The target was a KTSC domain-containing protein from Bacillota.

Target sequence: MGGTAMKKSIDGKVINMDFVEGKTLSTVGYDDESKVLAIEFTRGPVHVYNEVPKNVFDELLKAPSPDVYFDEKIRYVYKNRRVW

Starting minibinder sequence: SREEEIKRKLRALKRIFKEARKSGLPVEEAKKKLVEEVDKLGLPDLKRVVENIKDPKLFRLFVRYMAKRLGYAESPKDFEDIMDSVREMALYLQ

Predicted structure:
Amino acid sequence: MGGTAMKKSIDGKVINMDFVEGKTLSTVGYDDESKVLAIEFTRGPVHVYNEVPKNVFDELLKAPSPDVYFDEKIRYVYKNRRVW
Amino acid sequence: SREEEIKRKLRALKRIFKEARKSGLPVEEAKKKLVEEVDKLGLPDLKRVVENIKDPKLFRLFVRYMAKRLGYAESPKDFEDIMDSVREMALYLQ
């Protein structure tokens, strides 16, 4: 989906946060300069994931189920912390 | 009390966004109705976001996002967290 993001300040950076059709994931954003993936969970918490390749973000956006992709390819692979 | 006011607004928002998600109205009519309902609740940051989403696809995605977030909200803290997220969105609208 093109043009489906809203800007938000995440961890001191302004990131384009794309809306996704996940049950547990609600918005996702990527900062190409720092290689940080930001995820806003539907229940409210926001986590940042470090050293995430751009193609992983692109694949997450394209995934038939963002929740399944996240669980399989992201959740246990990249260092992360809660920022909200 | 403030807690009772927040709970009332939360219940109203749940209804408003659930109905907006289901709506068969054209986007501009749906937006106008949603703006009016949000305005009655005195939520200026949410009103600003709804008013200023120009892309029809983005509007529909925002409505679905809100309906989803509100569906899991049970407490005044959950309401405040959602409004904080909305405020952040509103800061970057032009």
């Amino acid at each position: 989906m093109g043009g489906t993001a809203m800007k938000k300040s995440i961890d001191g950076k302004v990131i384009n946060m794309d809306f996704v059709e996940g049950k547990t994931l609600s918005t996702v954003g990527y900062d190409d300069e720092s290689k940080v993936l930001a995820i806003e969970f539907t229940r409210g918490p926001v986590h940042v994931y470090n050293e995430v390749p751009k193609n992983v973000f692109d694949e997450l956006l394209k995934a038939p189920s963002p929740d399944v992709y996240f669980d399989e390819k992201i959740r246990y692979v990249y260092k992360n912390r809660r920022v909200w | 009390s403030r807690e009772e006011e927040i709970k009332r607004k939360l219940r109203a928002l749940k209804r408003i966004f659930k109905e907006a998600r289901k709506s068969g109205l054209p986007v501009e009519e749906a937006k106008k109705k949603l703006v009016e309902e949000v305005d009655k609740l005195g939520l200026p940051d949410l009103k600003r976001v709804v008013e200023n989403i120009k892309d029809p696809k983005l509007f529909r995605l925002f409505v679905r996002y809100m309906a989803k977030r509100l569906g899991y909200a049970e407490s005044p803290k959950d309401f405040e967290d959602i409004m904080d997220s909305v405020r952040e969105m509103a800061l970057y609208l032009q």

All structures and binding outcomes described here were computed, and none was measured in an experiment.

The first variant carried Y72->E in helix 4 of the binder, and predicted affinity fell relative to the starting design, which remained the reference. Y72 had rested against target T42 and R43. Glutamate kept these contacts and added a salt bridge to R43, which suggests that a complementary charge was worth less here than the broad aromatic ring.

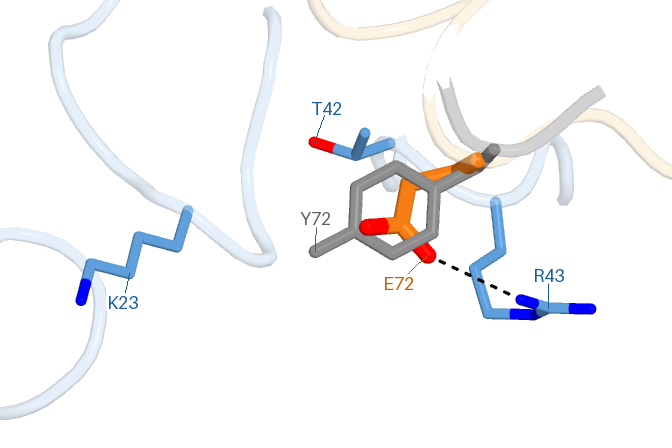
Binder Y72->E beside target K23, T42 and R43, with the old side chain in gray, the new one in orange and target residues in blue. Dashes in these pictures mark polar contacts in a single prediction; only those that persist from model to model count as bonds in the text.

R69->L, also in helix 4, caused a large predicted loss. Binder R69 had formed a salt bridge with target E40 and lain against target T42, hydrogen bonding to its backbone. Leucine can supply neither polar interaction, a plausible cause, although the variant could not be placed reliably on the target and its contacts were unknown.

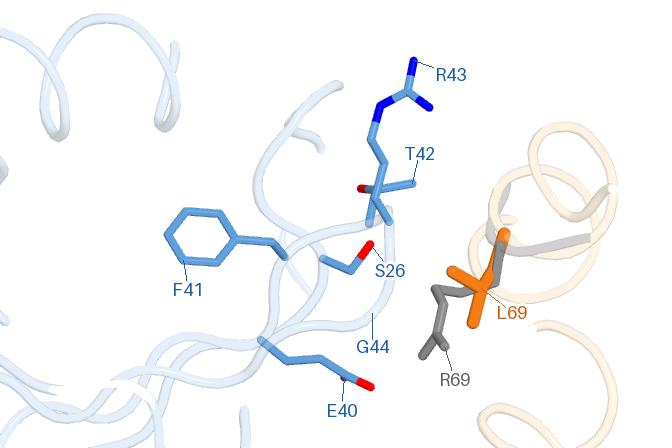
Binder R69->L, overlaid on the reference pose, near target S26, E40, T42 and R43.

With Y72->T in the binder, the modelled interaction got weaker. The short threonine only grazed target T42 and R43, and binder I53 and M89 lost contact with target M6 and K8, respectively. Together with the glutamate result, this pointed to a preference for a large, flat side chain at position 72.

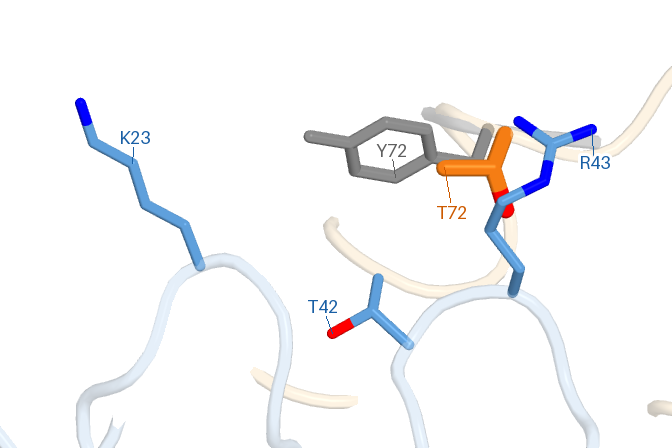
Binder Y72->T with target K23, T42 and R43.

The helix 4 replacement L61->Q outperformed the starting design in silico and became the reference. Leucine had contacted target T4 and F19, whereas glutamine kept only F19 in this model. Nearby, binder E88 and Y92 gained contact with target M6, binder I53 and L58 lost it, and L58 also left target T4. A polar amide may suit the backbone of the target's glycine-rich N-terminus, but these contacts did not establish a cause.

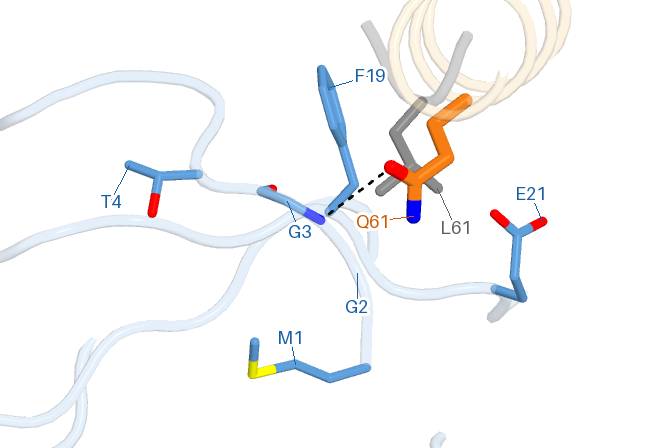
Binder L61->Q alongside target M1 to T4, F19 and E21.

Predicted affinity rose again when K77->R was added in binder helix 5. Neither lysine nor arginine made a persistent contact with the target, so the interface offered no direct explanation. The design carrying L61->Q and K77->R became the reference.

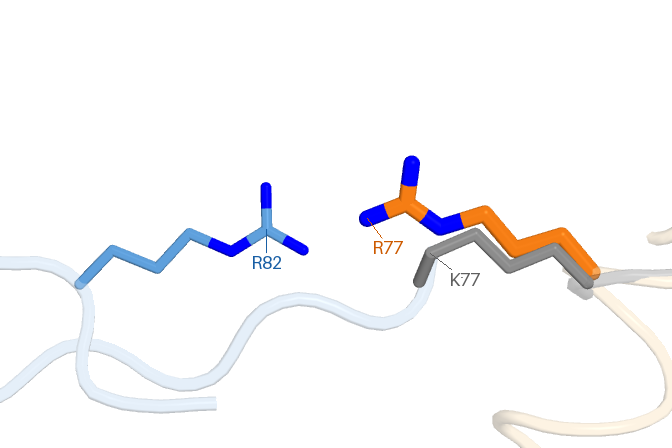
Binder K77->R shown with target R82.

R64->K, in binder helix 4, was predicted to be very harmful. Lysine preserved the salt bridge to target E21, while elsewhere binder E88 gained a salt bridge to target K8 and binder S85 lost contact with target M6. These changes did not account for so large an effect. Positive charge alone appeared insufficient, perhaps because arginine's longer reach and planar guanidinium group engage the carboxylate better.

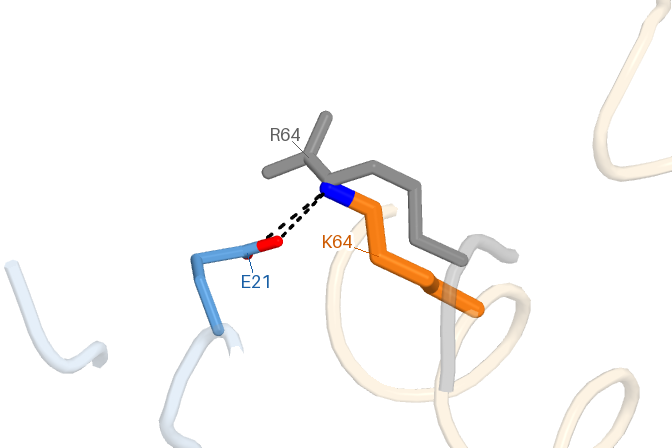
Binder R64->K opposite target E21.

The variant with L58->F in helix 4 underperformed the reference by a wide margin in silico. Leucine had touched target G3 and F19, and phenylalanine met T4, A5 and F19 instead. Binder Q61, which in the current reference lay against target G2 and hydrogen bonded to the G3 backbone, lost both interactions. The larger ring may have displaced the target's N-terminal segment.

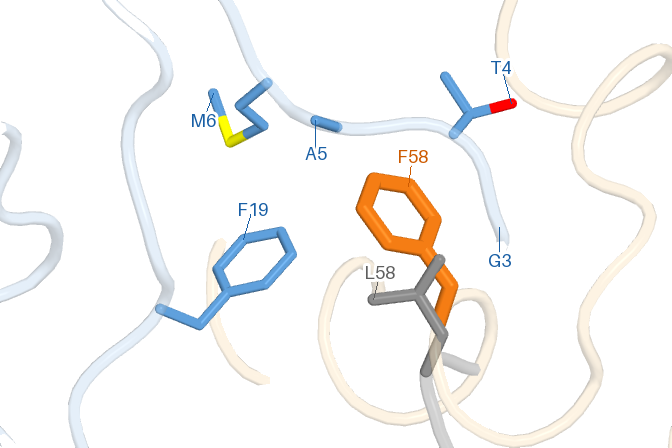
Binder L58->F among target G3, T4, A5, M6 and F19.

A large predicted loss also followed M89->L in binder helix 5. Methionine had spanned target A5, M6 and F19, but leucine reached only M6. Binder L58 and Q61 also lost their hold on the target's N-terminal glycines. Since both side chains are hydrophobic, the difference probably lay in shape, with the long, flexible methionine reaching surfaces that branched leucine could not.

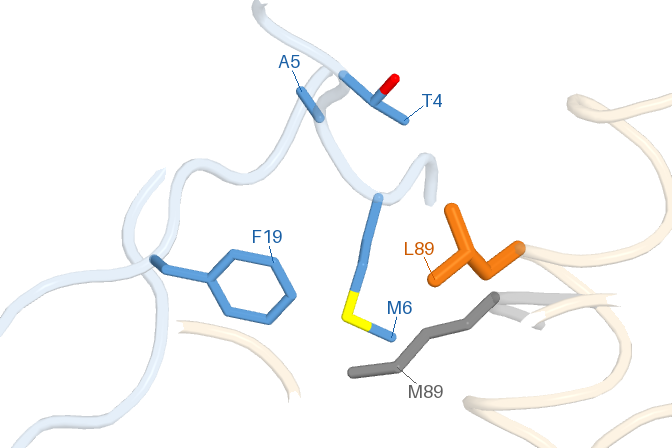
Binder M89->L with target T4, A5, M6 and F19.

Y65->H, in binder helix 4, made the modelled interaction much weaker. Tyrosine had lain across target F19, S26, T27 and E40 and hydrogen bonded to E40. Histidine retained F19 and formed a hydrogen bond to S26, but no longer reached T27 or E40. The salt bridge from binder R69 to target E40 disappeared too, suggesting that Y65 helped to organize the polar network around that glutamate.

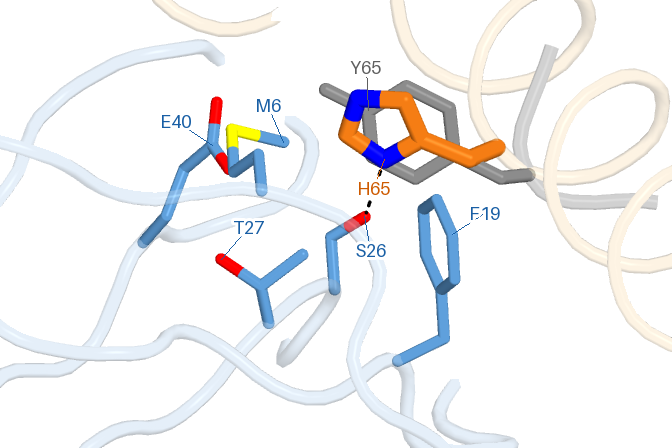
Binder Y65->H near target M6, F19, S26, T27 and E40.

Predicted affinity fell steeply with binder R69->V. Valine made only glancing contact with target S26 and T42, without arginine's salt bridge to target E40 or its hydrogen bond to the T42 backbone. As with leucine, a nonpolar side chain seemed poorly matched to a site offering a carboxylate and polar backbone.

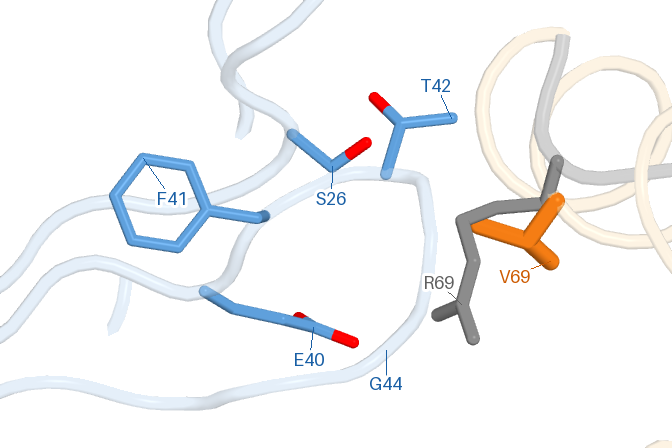
Binder R69->V beside target S26, E40, F41, T42 and G44.

The binder replacement Q61->E was predicted to be strongly harmful. Glutamate stayed against target F19 but lost the contact with target G2 and the hydrogen bond to the G3 backbone. New contacts from binder D84 and E88 did not compensate. Glutamate is close to glutamine in size, so the likely causes were the missing amide donor or the negative charge introduced near target E21.

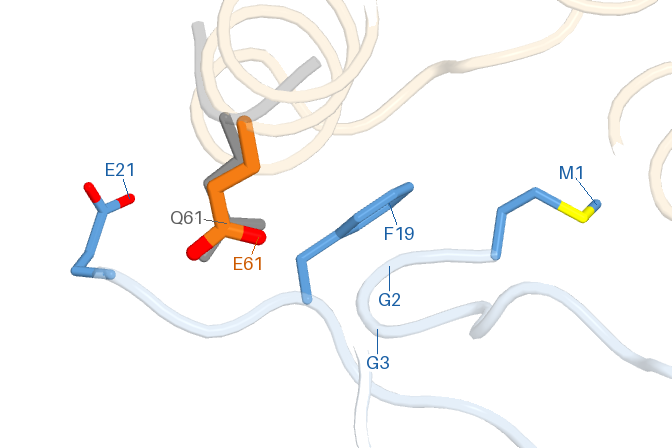
Binder Q61->E with target M1, G2, G3, F19 and E21.

Y65->L in the binder produced a large predicted loss. The variant had no dependable binding arrangement, so its contacts could not be compared with those of tyrosine at target F19, S26, T27 and E40. Leucine lacks both the ring and the hydroxyl group, and alongside the histidine result this suggested that neither hydrophobicity nor a smaller ring was enough.

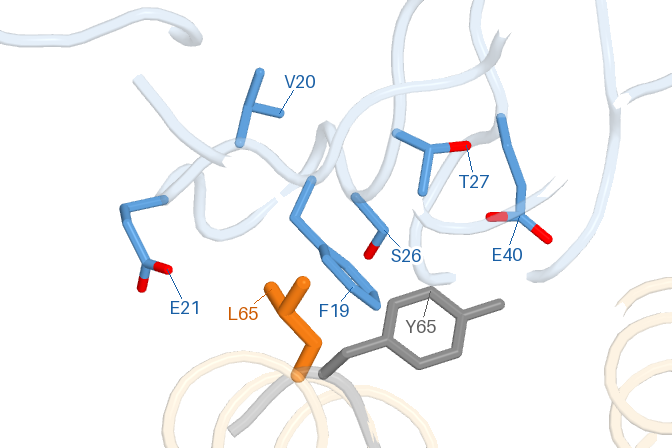
Binder Y65->L, superimposed on the reference pose, with target F19, S26, T27 and E40.

The modelled interaction also became far weaker with binder R69->Q. Glutamine stayed in contact with target T42 and hydrogen bonded to target S26, but the E40 salt bridge and T42 backbone hydrogen bond were gone, and the binder shifted on the target. Polarity thus did not substitute for arginine, and all the replacements at this position were consistent with a need for its charge and length.

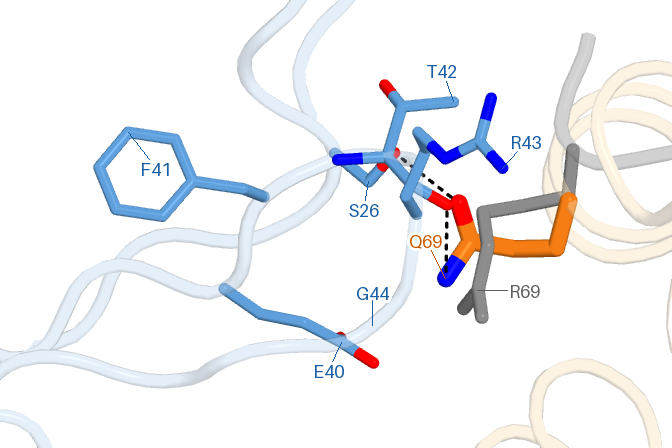
Binder R69->Q near target S26, E40, T42 and R43.

Y92->H, in binder helix 5, underperformed the reference in silico. Tyrosine had covered target T4, M6 and K7, whereas histidine kept T4 and K7 but lost M6. Binder Q61 also parted from target G2 and G3. The smaller, more polar ring was probably a poorer partner for the target methionine.

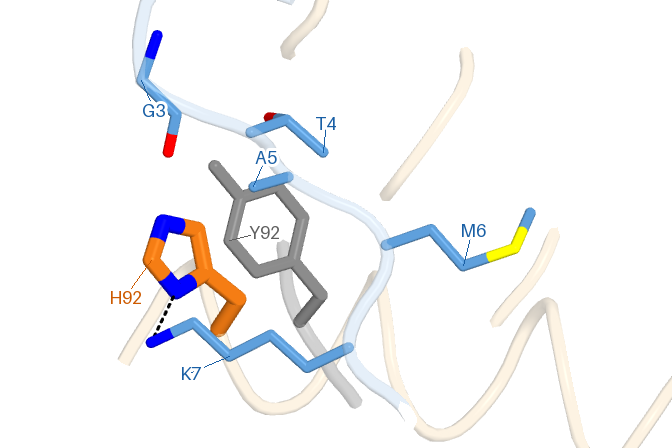
Binder Y92->H along target G3 to K7.

With F62->W in binder helix 4, predicted affinity fell sharply. Both rings contacted target F19, but in the variant binder L58 lost target G3, and binder Q61 lost target G2 and its hydrogen bond to G3. Contacts gained elsewhere, including binder Y65 with target M6, did not make up the difference. As at position 58, extra bulk may have disturbed the fit around target F19.

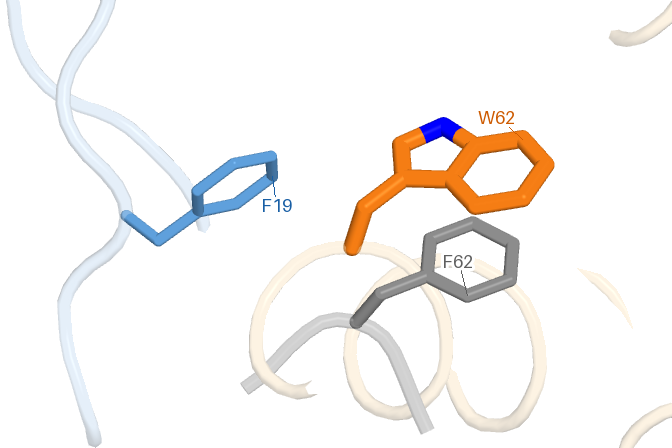
Binder F62->W next to target F19.

The helix 5 replacement E88->M was predicted to be highly harmful. Glutamate had rested on target M6, and methionine lay against target K7 instead. Binder F62 and Y65 picked up M6, while binder L58 and Q61 lost their contacts with the target's N-terminal glycines. This rearrangement may have outweighed any benefit of added hydrophobic surface, and removing a negative charge near target K7 and K8 may also have contributed.

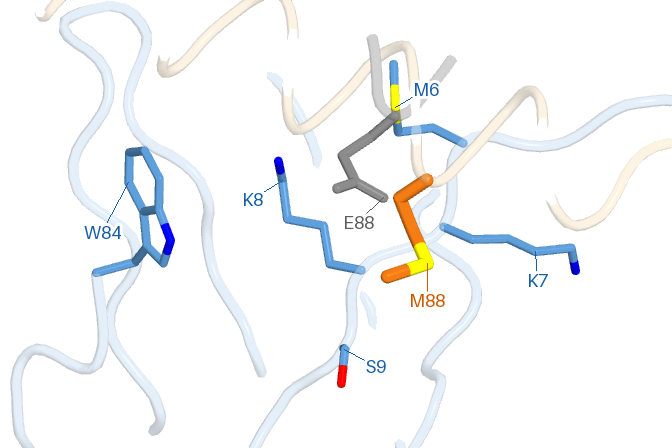
Binder E88->M with target M6, K7, K8, S9 and W84.

Binder Q61->R gave a predicted loss. Arginine maintained contact with target F19 but, like glutamate, lacked the G2 contact and the G3 backbone hydrogen bond. Glutamine had therefore fared better than leucine and side chains of either charge, consistent with a neutral amide suiting this stretch of target backbone.

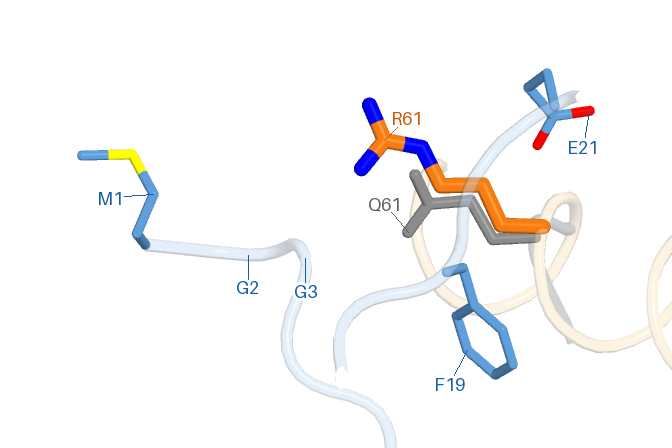
Binder Q61->R beside target M1, G2, G3, F19 and E21.

The modelled interaction got weaker with R64->H in the binder. Histidine, shorter and mostly uncharged at neutral pH, scarcely reached target E21 and formed no salt bridge. Because lysine had kept that bridge yet suffered a larger predicted loss, the bridge alone could not explain the preference for arginine.

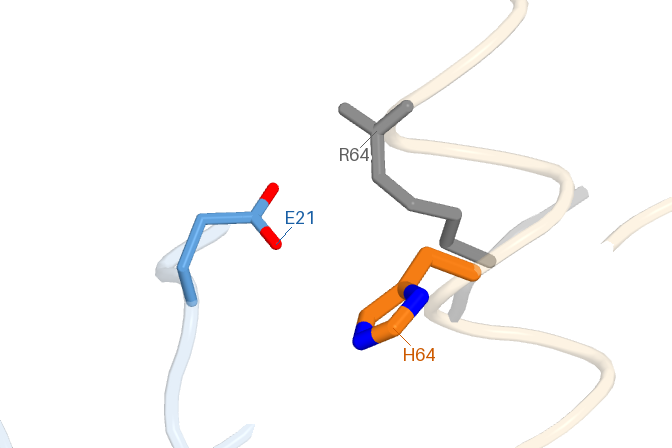
Binder R64->H shown with target E21.

D81->N, in binder helix 5, was predicted to be helpful and was carried forward. Aspartate had made no lasting contact with the target, and asparagine only brushed target G44 and W84. Removing a negative charge at the edge of the interface may have been favorable, but such faint contacts left the cause uncertain.

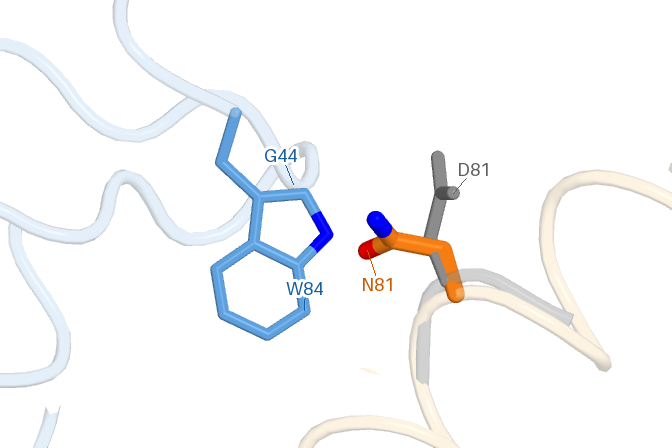
Binder D81->N near target G44 and W84.

The best design combined L61->Q, K77->R and D81->N. It far outperformed the starting design in silico, and its interface was predicted with confidence.

Final minibinder sequence: SREEEIKRKLRALKRIFKEARKSGLPVEEAKKKLVEEVDKLGLPDLKRVVENIKDPKLFRQFVRYMAKRLGYAESPRDFENIMDSVREMALYLQ

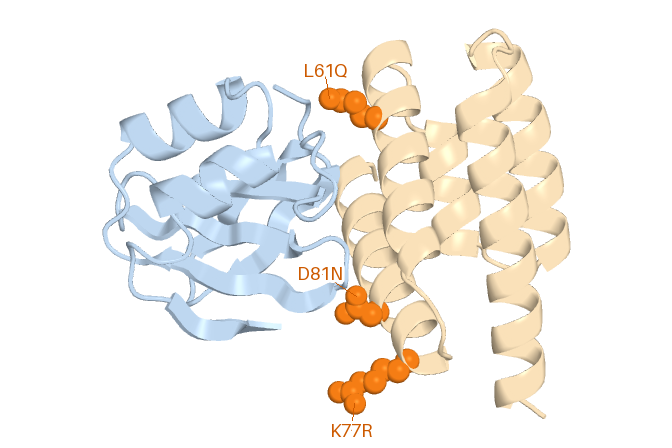
The final complex, with the target in pale blue, the binder in pale orange and the side chains from L61->Q, K77->R and D81->N as orange spheres.

Overall, the predictions favored a binder whose helix 4 covered target F19 and engaged the polar groups around it. Binder position 65 called for tyrosine, linking target F19 to E40, and position 69 for arginine, reaching E40 and the T42 backbone. On the flanks, the preferred binder residues were arginine at 64, opposite target E21, and tyrosine at 72, over target T42 and R43. Around target F19, the models favored leucine at binder position 58, phenylalanine at 62 and a neutral glutamine at 61 that could also reach the target's G3 backbone.

In helix 5, the predictions favored flexible methionine at 89 against target A5, M6 and F19, tyrosine at 92 along target T4 to K7, and glutamate at 88 beside target M6. Binder R77 and N81 brought predicted gains with little or no direct contact. The changes to avoid, according to the models, were larger rings at binder positions 58 and 62, smaller side chains at 65, 69, 72 and 92, a charge at 61 and methionine at 88. Even the conservative R64->K and M89->L caused large predicted losses, suggesting that this surface selects for side-chain shape and reach as well as chemical class.